# A helical minibinder against a Rieske iron-sulfur subunit

The starting design was a 91-residue minibinder that laid two helices against the Rieske iron-sulfur subunit of the cytochrome bc1 complex from Streptomycetaceae.

Target sequence: MLAKASDIPEGGGKVFGDQGVVVTQPTKGEFKAFSSQCTHQGCAVSRIADGVIVCPCHNSEFSAADGSVRKGPAAQPLPAKNISVTNGEIRLV

Starting binder sequence: SHRYRMYRMMLMMVEMMHKMTQGLMHMLEDMADALENGGNANDPRTQRMIRMLKMMIRMLQRMLQYLARMMQYLEDEIRRERRRMRRNNHQ

Predicted starting complex, target first:
Amino acid sequence: MLAKASDIPEGGGKVFGDQGVVVTQPTKGEFKAFSSQCTHQGCAVSRIADGVIVCPCHNSEFSAADGSVRKGPAAQPLPAKNISVTNGEIRLV
Amino acid sequence: SHRYRMYRMMLMMVEMMHKMTQGLMHMLEDMADALENGGNANDPRTQRMIRMLKMMIRMLQRMLQYLARMMQYLEDEIRRERRRMRRNNHQ
């Protein structure tokens, strides 16, 4: 189990650094997951606010919904990670 | 509550530390870029200085990641305290 669904803020997300994954809930009940490794210089992303995932090193921003770049210097999206959500539990697949 | 105000104060302090650390890192990056693009870039002393700057930049990147994890933790605690305060006001 990666996390309980209740641990993921609606409209936000949570970084699971030991697993290299950020899990977001862009709309209620809809969960997404991405690599937490920023595509610019490899810093771990750490903050999710206002629908974006933010890298702390140079402030690259990625969409919490699909991982696409919203603000550079990163130029590549965060790779998606596959998850399953069953019985309130989120798992990497 | 005292816990709510404490977490907010700590968050403000960590945010300031993060901004200051970012500023220093970006300054060092600019310095390394200037040396790499300058007329003495192939000089061994210049290359040593570039390596030193890059080591310092990597150290600051690790600090930024740590500070950002602290900010996430504090934001989570603030949200929990806000929920607790709302429940107590409705009882």
């Amino acid at each position: 189990m990666l996390a309980k669904a209740s641990d993921i803020p609606e409209g936000g997300g949570k970084v699971f650094g030991d697993q290299g994954v950020v899990v977001t809930q862009p709309t209620k009940g809809e969960f997404k997951a991405f690599s937490s490794q920023c595509t610019h210089q490899g810093c771990a992303v750490s903050r999710i606010a206002d629908g974006v995932i933010v890298c702390p090193c140079h402030n690259s921003e990625f969409s919490a919904a699909d991982g696409s770049v919203r603000k550079g210097p990163a130029a590549q999206p965060l790779p998606a990670k596959n998850i399953s959500v069953t019985n309130g539990e989120i798992r990497l697949v | 509550s005292h816990r709510y105000r404490m977490y907010r104060m700590m968050l403000m302090m960590v945010e300031m530390m993060h901004k200051m650390t970012q500023g220093l890192m970006h300054m060092l990056e600019d310095m390394a870029d200037a040396l790499e693009n300058g007329g003495n870039a192939n000089d061994p002393r210049t290359q040593r200085m570039i390596r030193m700057l890059k080591m310092m930049i990597r150290m600051l990147q690790r600090m930024l990641q740590y500070l950002a994890r602290m900010m996430q933790y504090l934001e989570d605690e603030i949200r929990r305290e806000r929920r607790r305060m709302r429940r107590n006001n409705h009882q």

The binder's first helix ran along the target loop containing Pro56, Cys57 and His58. Its His18 rested on Pro56 and hydrogen-bonded to that residue's backbone, while Gln22 bonded to the same backbone and to the target's Asn59. Further along, the binder's Met25 covered Cys57 and His58, and Glu29 lay against His58 and hydrogen-bonded to it.

The second helix reached a neighbouring loop as well. Its Gln61 bonded to the target's Gln41 and touched Cys43 and Cys57, while Leu64 met Cys57 and Ala68 met Pro56. The binder's Gln65 lay across the target's Cys43 and Ala44, bonding to the Ala44 backbone, and Glu75 formed a salt bridge with Arg47 on a target strand.

All structures and outcomes here were computed, and no affinity was measured. Each round made one substitution in the incumbent, the best design up to that point, and was judged against it.

## The Ala44 backbone and the His58 side chain

The first round put leucine in place of the binder's Gln65, and predicted affinity fell steeply. Glutamine had covered the target's Cys43 and Ala44 while hydrogen-bonding to the Ala44 backbone. The variant could not be placed reliably, so its contacts were unknown. Leucine has no polar tip, however, and the loss of that bond was a plausible cause.

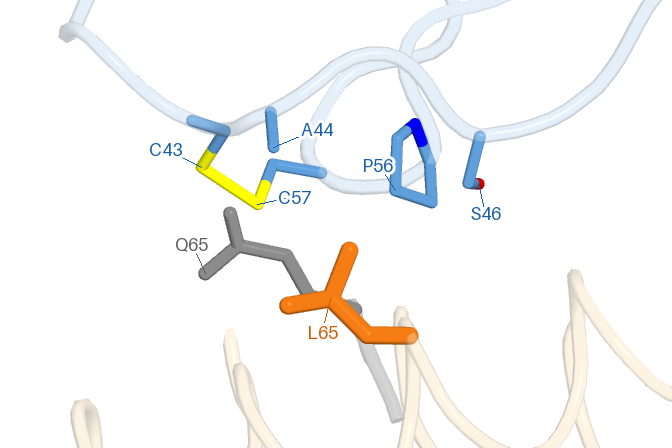
Leucine (orange) in place of Gln65 (gray), with the target's Cys43, Ala44, Ser46, Pro56 and Cys57 in blue. The close-ups each come from a single predicted structure, whose polar contacts are dashed; some don't hold up in repeat predictions, and the text doesn't count them.

With tyrosine in place of Glu29 on the first helix, predicted affinity fell. Glutamate had both touched and hydrogen-bonded to the target's His58, whereas the variant's binding mode was uncertain. Tyrosine can hydrogen-bond too, but its hydroxyl is uncharged and sits beyond a rigid ring, so it probably could not do the same job.

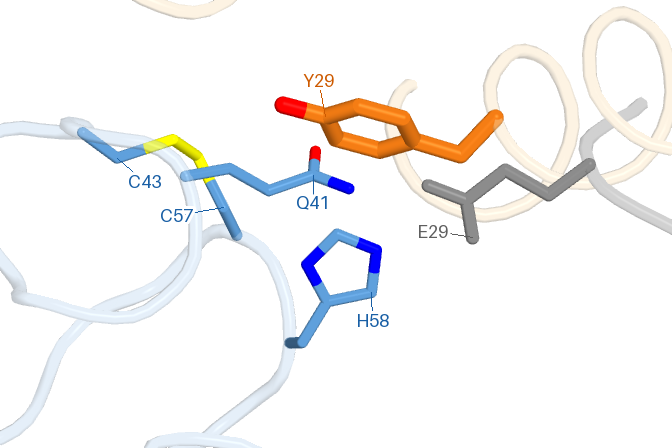
Tyrosine in place of Glu29, shown with the target's Gln41, Cys43, Cys57 and His58.

Glutamate in place of Gln65 raised predicted affinity, and this design became the incumbent. The new side chain kept the contacts with the target's Cys43 and Ala44, including the backbone hydrogen bond, and the binder's Met71 now settled against the target's Arg47. Glutamate has the reach of glutamine, and its charged tip may have been a better acceptor for the backbone NH.

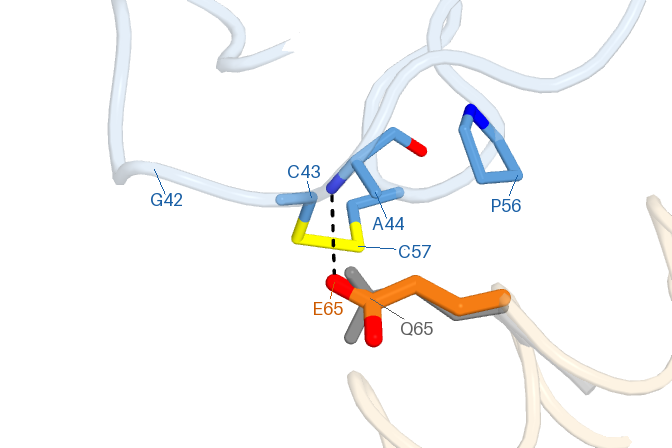
Glutamate in place of Gln65, beside the target's Gly42, Cys43, Ala44, Pro56 and Cys57.

## The rim near Cys43, and the loop from Pro56 to His58

Alanine in place of Asn37, on the first helix, left predicted affinity essentially unchanged. Neither residue held a lasting contact with the target. The contact between the binder's Met71 and the target's Arg47 disappeared without evident cost, which suggested that it contributed little. The incumbent stayed.

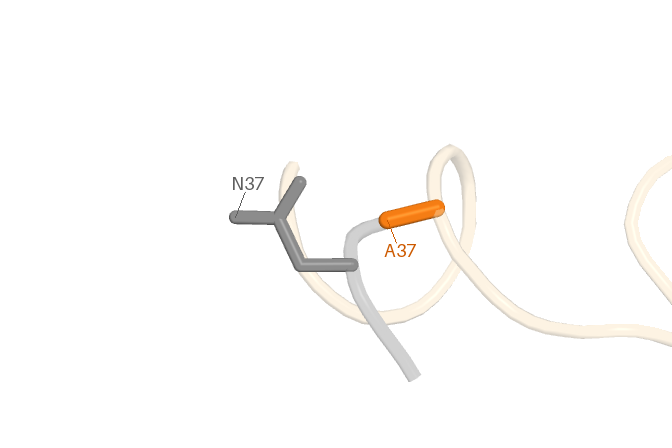
Alanine in place of Asn37, with no target residue near enough to be drawn.

Predicted affinity fell with valine in place of Arg62 on the second helix. Arginine had only grazed the target's Cys43, and valine made no persistent contact. Elsewhere, the binder's His26 gained a hydrogen bond to the target's Cys57 backbone and came against His58, but the design still lost ground. So light a contact at position 62 hardly accounted for the drop.

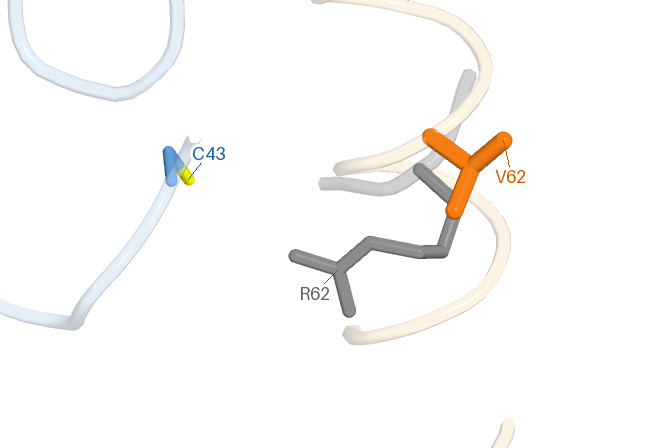
Valine in place of Arg62, near the target's Cys43.

The next round tried valine in place of Glu29, and predicted affinity fell sharply. No trustworthy arrangement of the complex emerged. Valine is short, branched and nonpolar, so it could not have supplied glutamate's hydrogen bond to the target's His58. As with tyrosine, removing the carboxylate appeared costly.

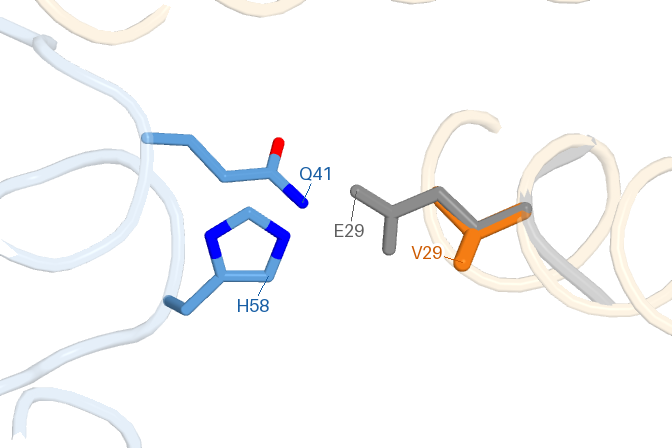
Valine in place of Glu29, laid onto the earlier design's pose, with the target's Gln41 and His58.

Methionine in place of Arg62 lowered predicted affinity. The faint contact with the target's Cys43 went, as did the one between the binder's Met71 and the target's Arg47. Methionine is long, flexible and comfortable in a helix, so valine's short, branched shape was unlikely to be the whole problem at this position. Both substitutions had removed a positive charge.

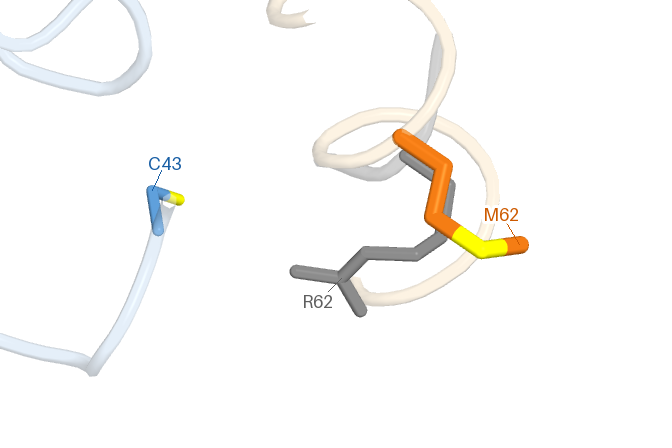
Methionine in place of Arg62, near the target's Cys43.

With tyrosine in place of Arg79, far along the second helix, predicted affinity held level and the incumbent was retained. Neither side chain engaged the target consistently. The binder's Met71 again let go of the target's Arg47 with no clear penalty. Unlike Arg62, this arginine seemed dispensable.

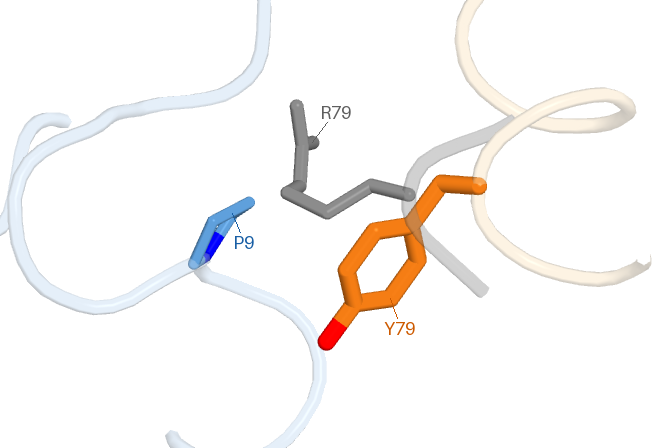
Tyrosine in place of Arg79, shown with the target's Pro9.

Putting methionine in place of His18 brought a fall in predicted affinity. Histidine had rested on the target's Pro56 and hydrogen-bonded to its backbone, whereas methionine only brushed it. The binder's Ala68 picked up a contact with the target's Ser46, and its Gln72 touched the target's Val15 and bonded to the backbone there. These gains apparently did not replace a ring that could both cover the proline and donate a hydrogen bond.

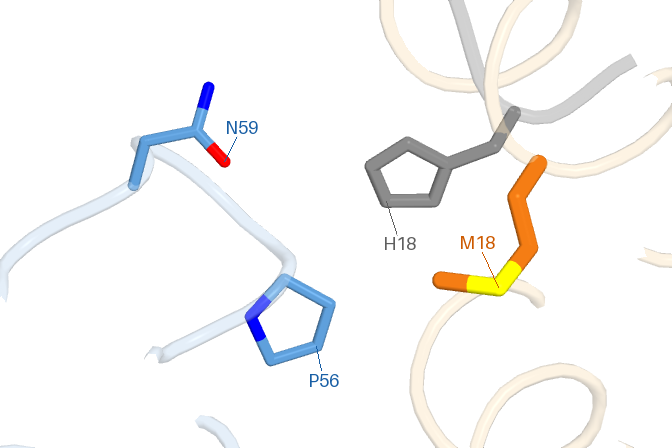
Methionine in place of His18, beside the target's Pro56 and Asn59.

## Around Cys43, Ala44 and His58

Aspartate in place of Glu65 caused a large fall in predicted affinity. Glutamate had spanned the target's Cys43 and Ala44 to bond with the Ala44 backbone, but the aspartate variant could not be positioned with confidence. Aspartate carries the same charge on a chain one carbon shorter. Taken with leucine and glutamine, this suggested that the position needed a hydrogen-bond acceptor at the proper distance, and that charge alone was not enough.

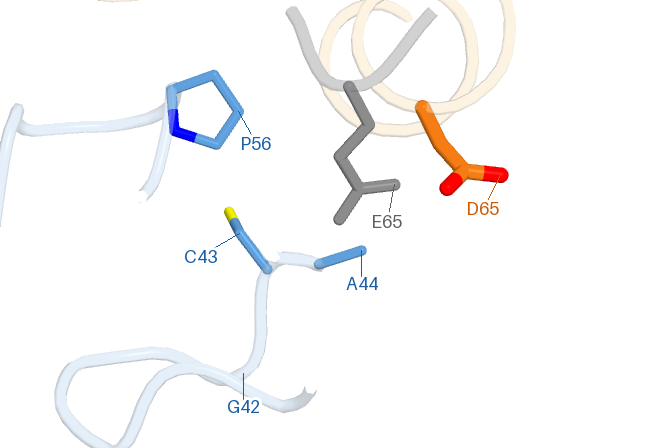
Aspartate in place of Glu65, with the target's Gly42, Cys43, Ala44 and Pro56.

Predicted affinity fell when the binder carried serine in place of Arg62. Serine lost the marginal contact with the target's Cys43, and, as with valine, the binder's His26 bonded to the Cys57 backbone and leaned on His58. Branched, long and small polar replacements had now all fared worse. Arginine may have helped through its charge or by steadying the helix, but the contacts did not settle the matter.

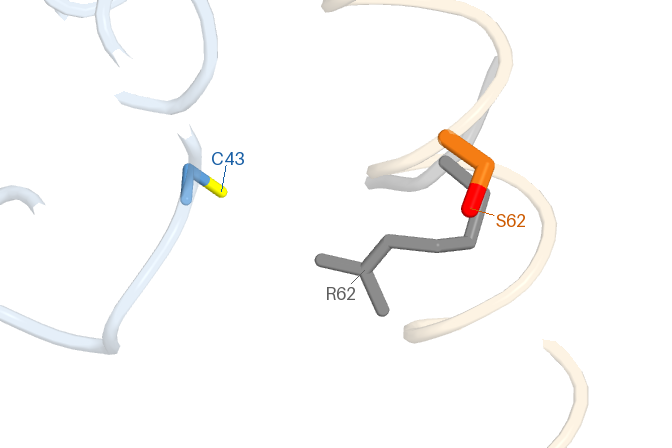
Serine in place of Arg62, near the target's Cys43.

For asparagine in place of Glu29, predicted affinity fell a long way. The modelled complex was too uncertain to show what became of the hydrogen bond to the target's His58. Asparagine is polar, but it is neutral and shorter than glutamate. Since tyrosine and valine had also done worse, the position probably depended on glutamate's charge, its reach or both.

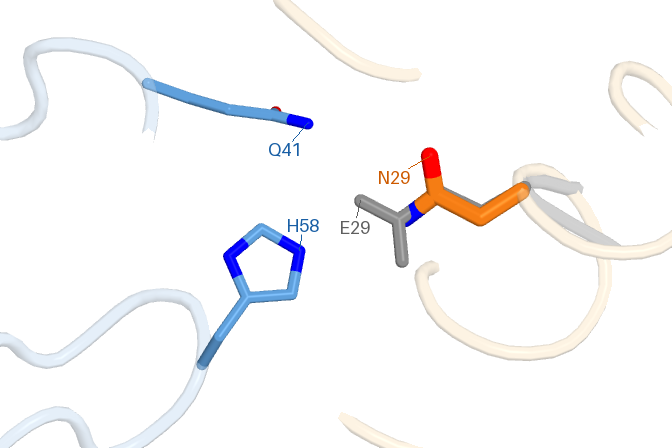
Asparagine in place of Glu29, laid onto the earlier design's pose, with the target's Gln41 and His58.

Phenylalanine in place of His26 produced a rise in predicted affinity, and it joined Glu65 in the incumbent. Histidine had only skimmed the target's Cys57 and His58, whereas phenylalanine sat firmly against His58. The larger, more hydrophobic ring presumably covered that side chain better, adding a nonpolar contact to a residue already held by the binder's Met25 and Glu29.

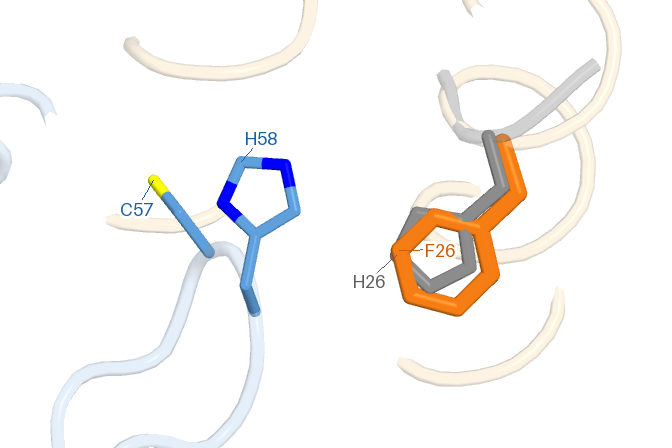
Phenylalanine in place of His26, beside the target's Cys57 and His58.

## The strand from Ser46 to Ile48, and the periphery

Asparagine in place of Arg69, on the second helix, made no appreciable difference to predicted affinity and was not kept. Old and new side chains alike made only glancing contact with the target's Ser46. Neither length nor positive charge seemed to count for much at this edge of the site.

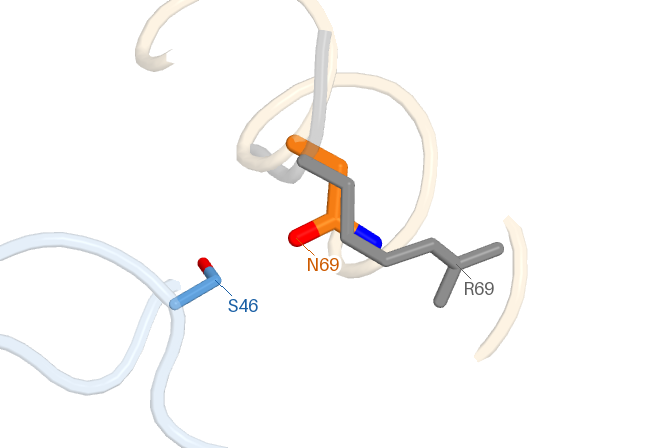
Asparagine in place of Arg69, near the target's Ser46.

With glycine in place of Ala68, predicted affinity rose, and the variant took over as the incumbent. Alanine had pressed against the target's Pro56, while glycine lightly touched Ser46, Arg47 and Pro56. One turn along the helix, the binder's Gln72 gained a contact with Arg47. Glycine usually destabilizes a helix, but losing the methyl group may have let this one settle closer to the target strand.

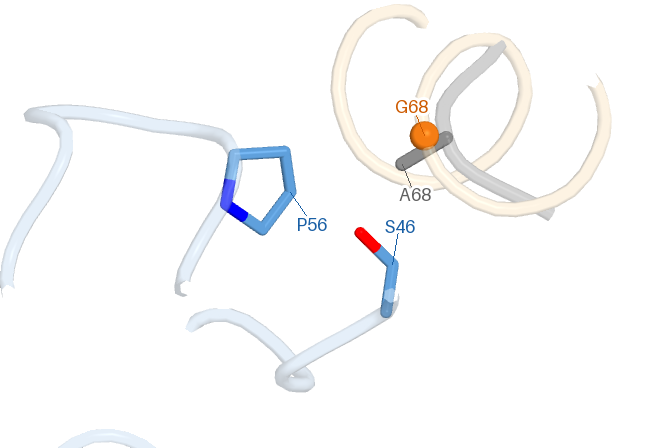
Glycine in place of Ala68, with the target's Ser46 and Pro56.

Valine in place of Ala32, on the first helix, left predicted affinity about where it was, and alanine stayed. Neither residue made sustained contact with the target, so the extra hydrophobic bulk apparently had nothing there to cover.

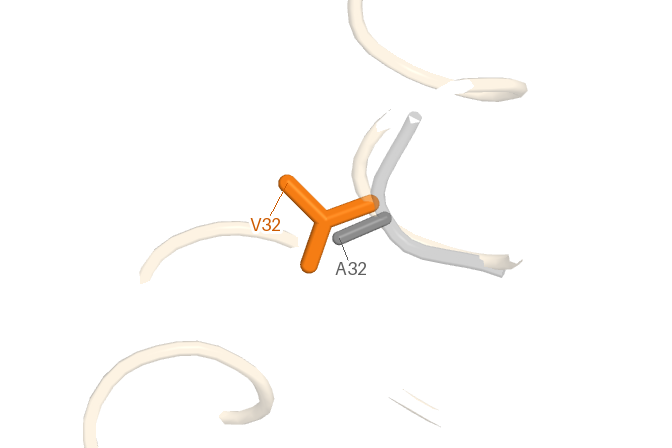
Valine in place of Ala32, with no target residue close enough to be shown.

## The finished interface

The best design overall combined glutamate in place of Gln65, phenylalanine in place of His26 and glycine in place of Ala68. Its predicted affinity was far above that of the start, and its interface was modelled with confidence.

Final binder sequence: SHRYRMYRMMLMMVEMMHKMTQGLMFMLEDMADALENGGNANDPRTQRMIRMLKMMIRMLQRMLEYLGRMMQYLEDEIRRERRRMRRNNHQ

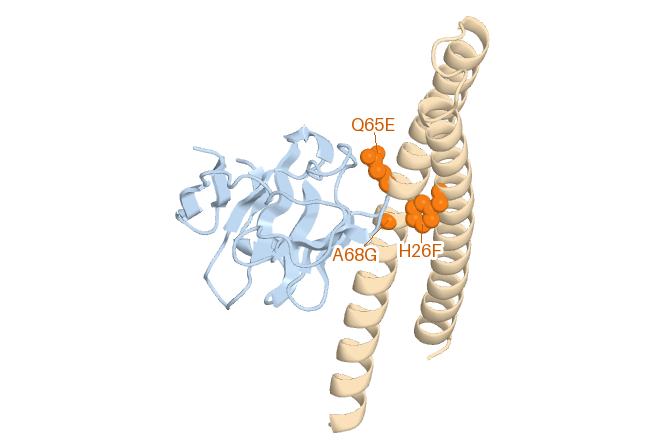
The whole final complex, with the target in pale blue, the binder in pale orange and the side chains that differ from the start as orange spheres.

## What this target wants from a binder

Along the target loop from Pro56 to His58, the predictions favored rings and well-placed polar groups. Binder position 18 did better with histidine, which covered Pro56 and bonded to its backbone. The target's His58 was best served by a hydrogen-bonding glutamate at position 29 and a hydrophobic aromatic ring at position 26.

On the second helix, the predictions favored glutamate at position 65, long enough to cross the target's Cys43 and accept a hydrogen bond from the Ala44 backbone, with glutamine second best. They preferred glycine to alanine at position 68 and, for unclear reasons, arginine at position 62.

Other binder residues supported the final interface but were never varied. Gln22 bonded to the target's Asn59 and the Pro56 and Cys57 backbone, and Gln61 bonded to Gln41. Met25 and Leu64 gave nonpolar cover around Cys57. Met71, Gln72 and Glu75 gathered around the target's Arg47, with Glu75 making the salt bridge and Gln72 also bonding to the Ile48 backbone.

The substitutions tried at binder positions 32, 37, 69 and 79 made little difference. Above all, the predictions argued against shortening the side chains at positions 29 and 65, or trading the hydrogen-bonding groups at positions 18, 29 and 65 for nonpolar ones.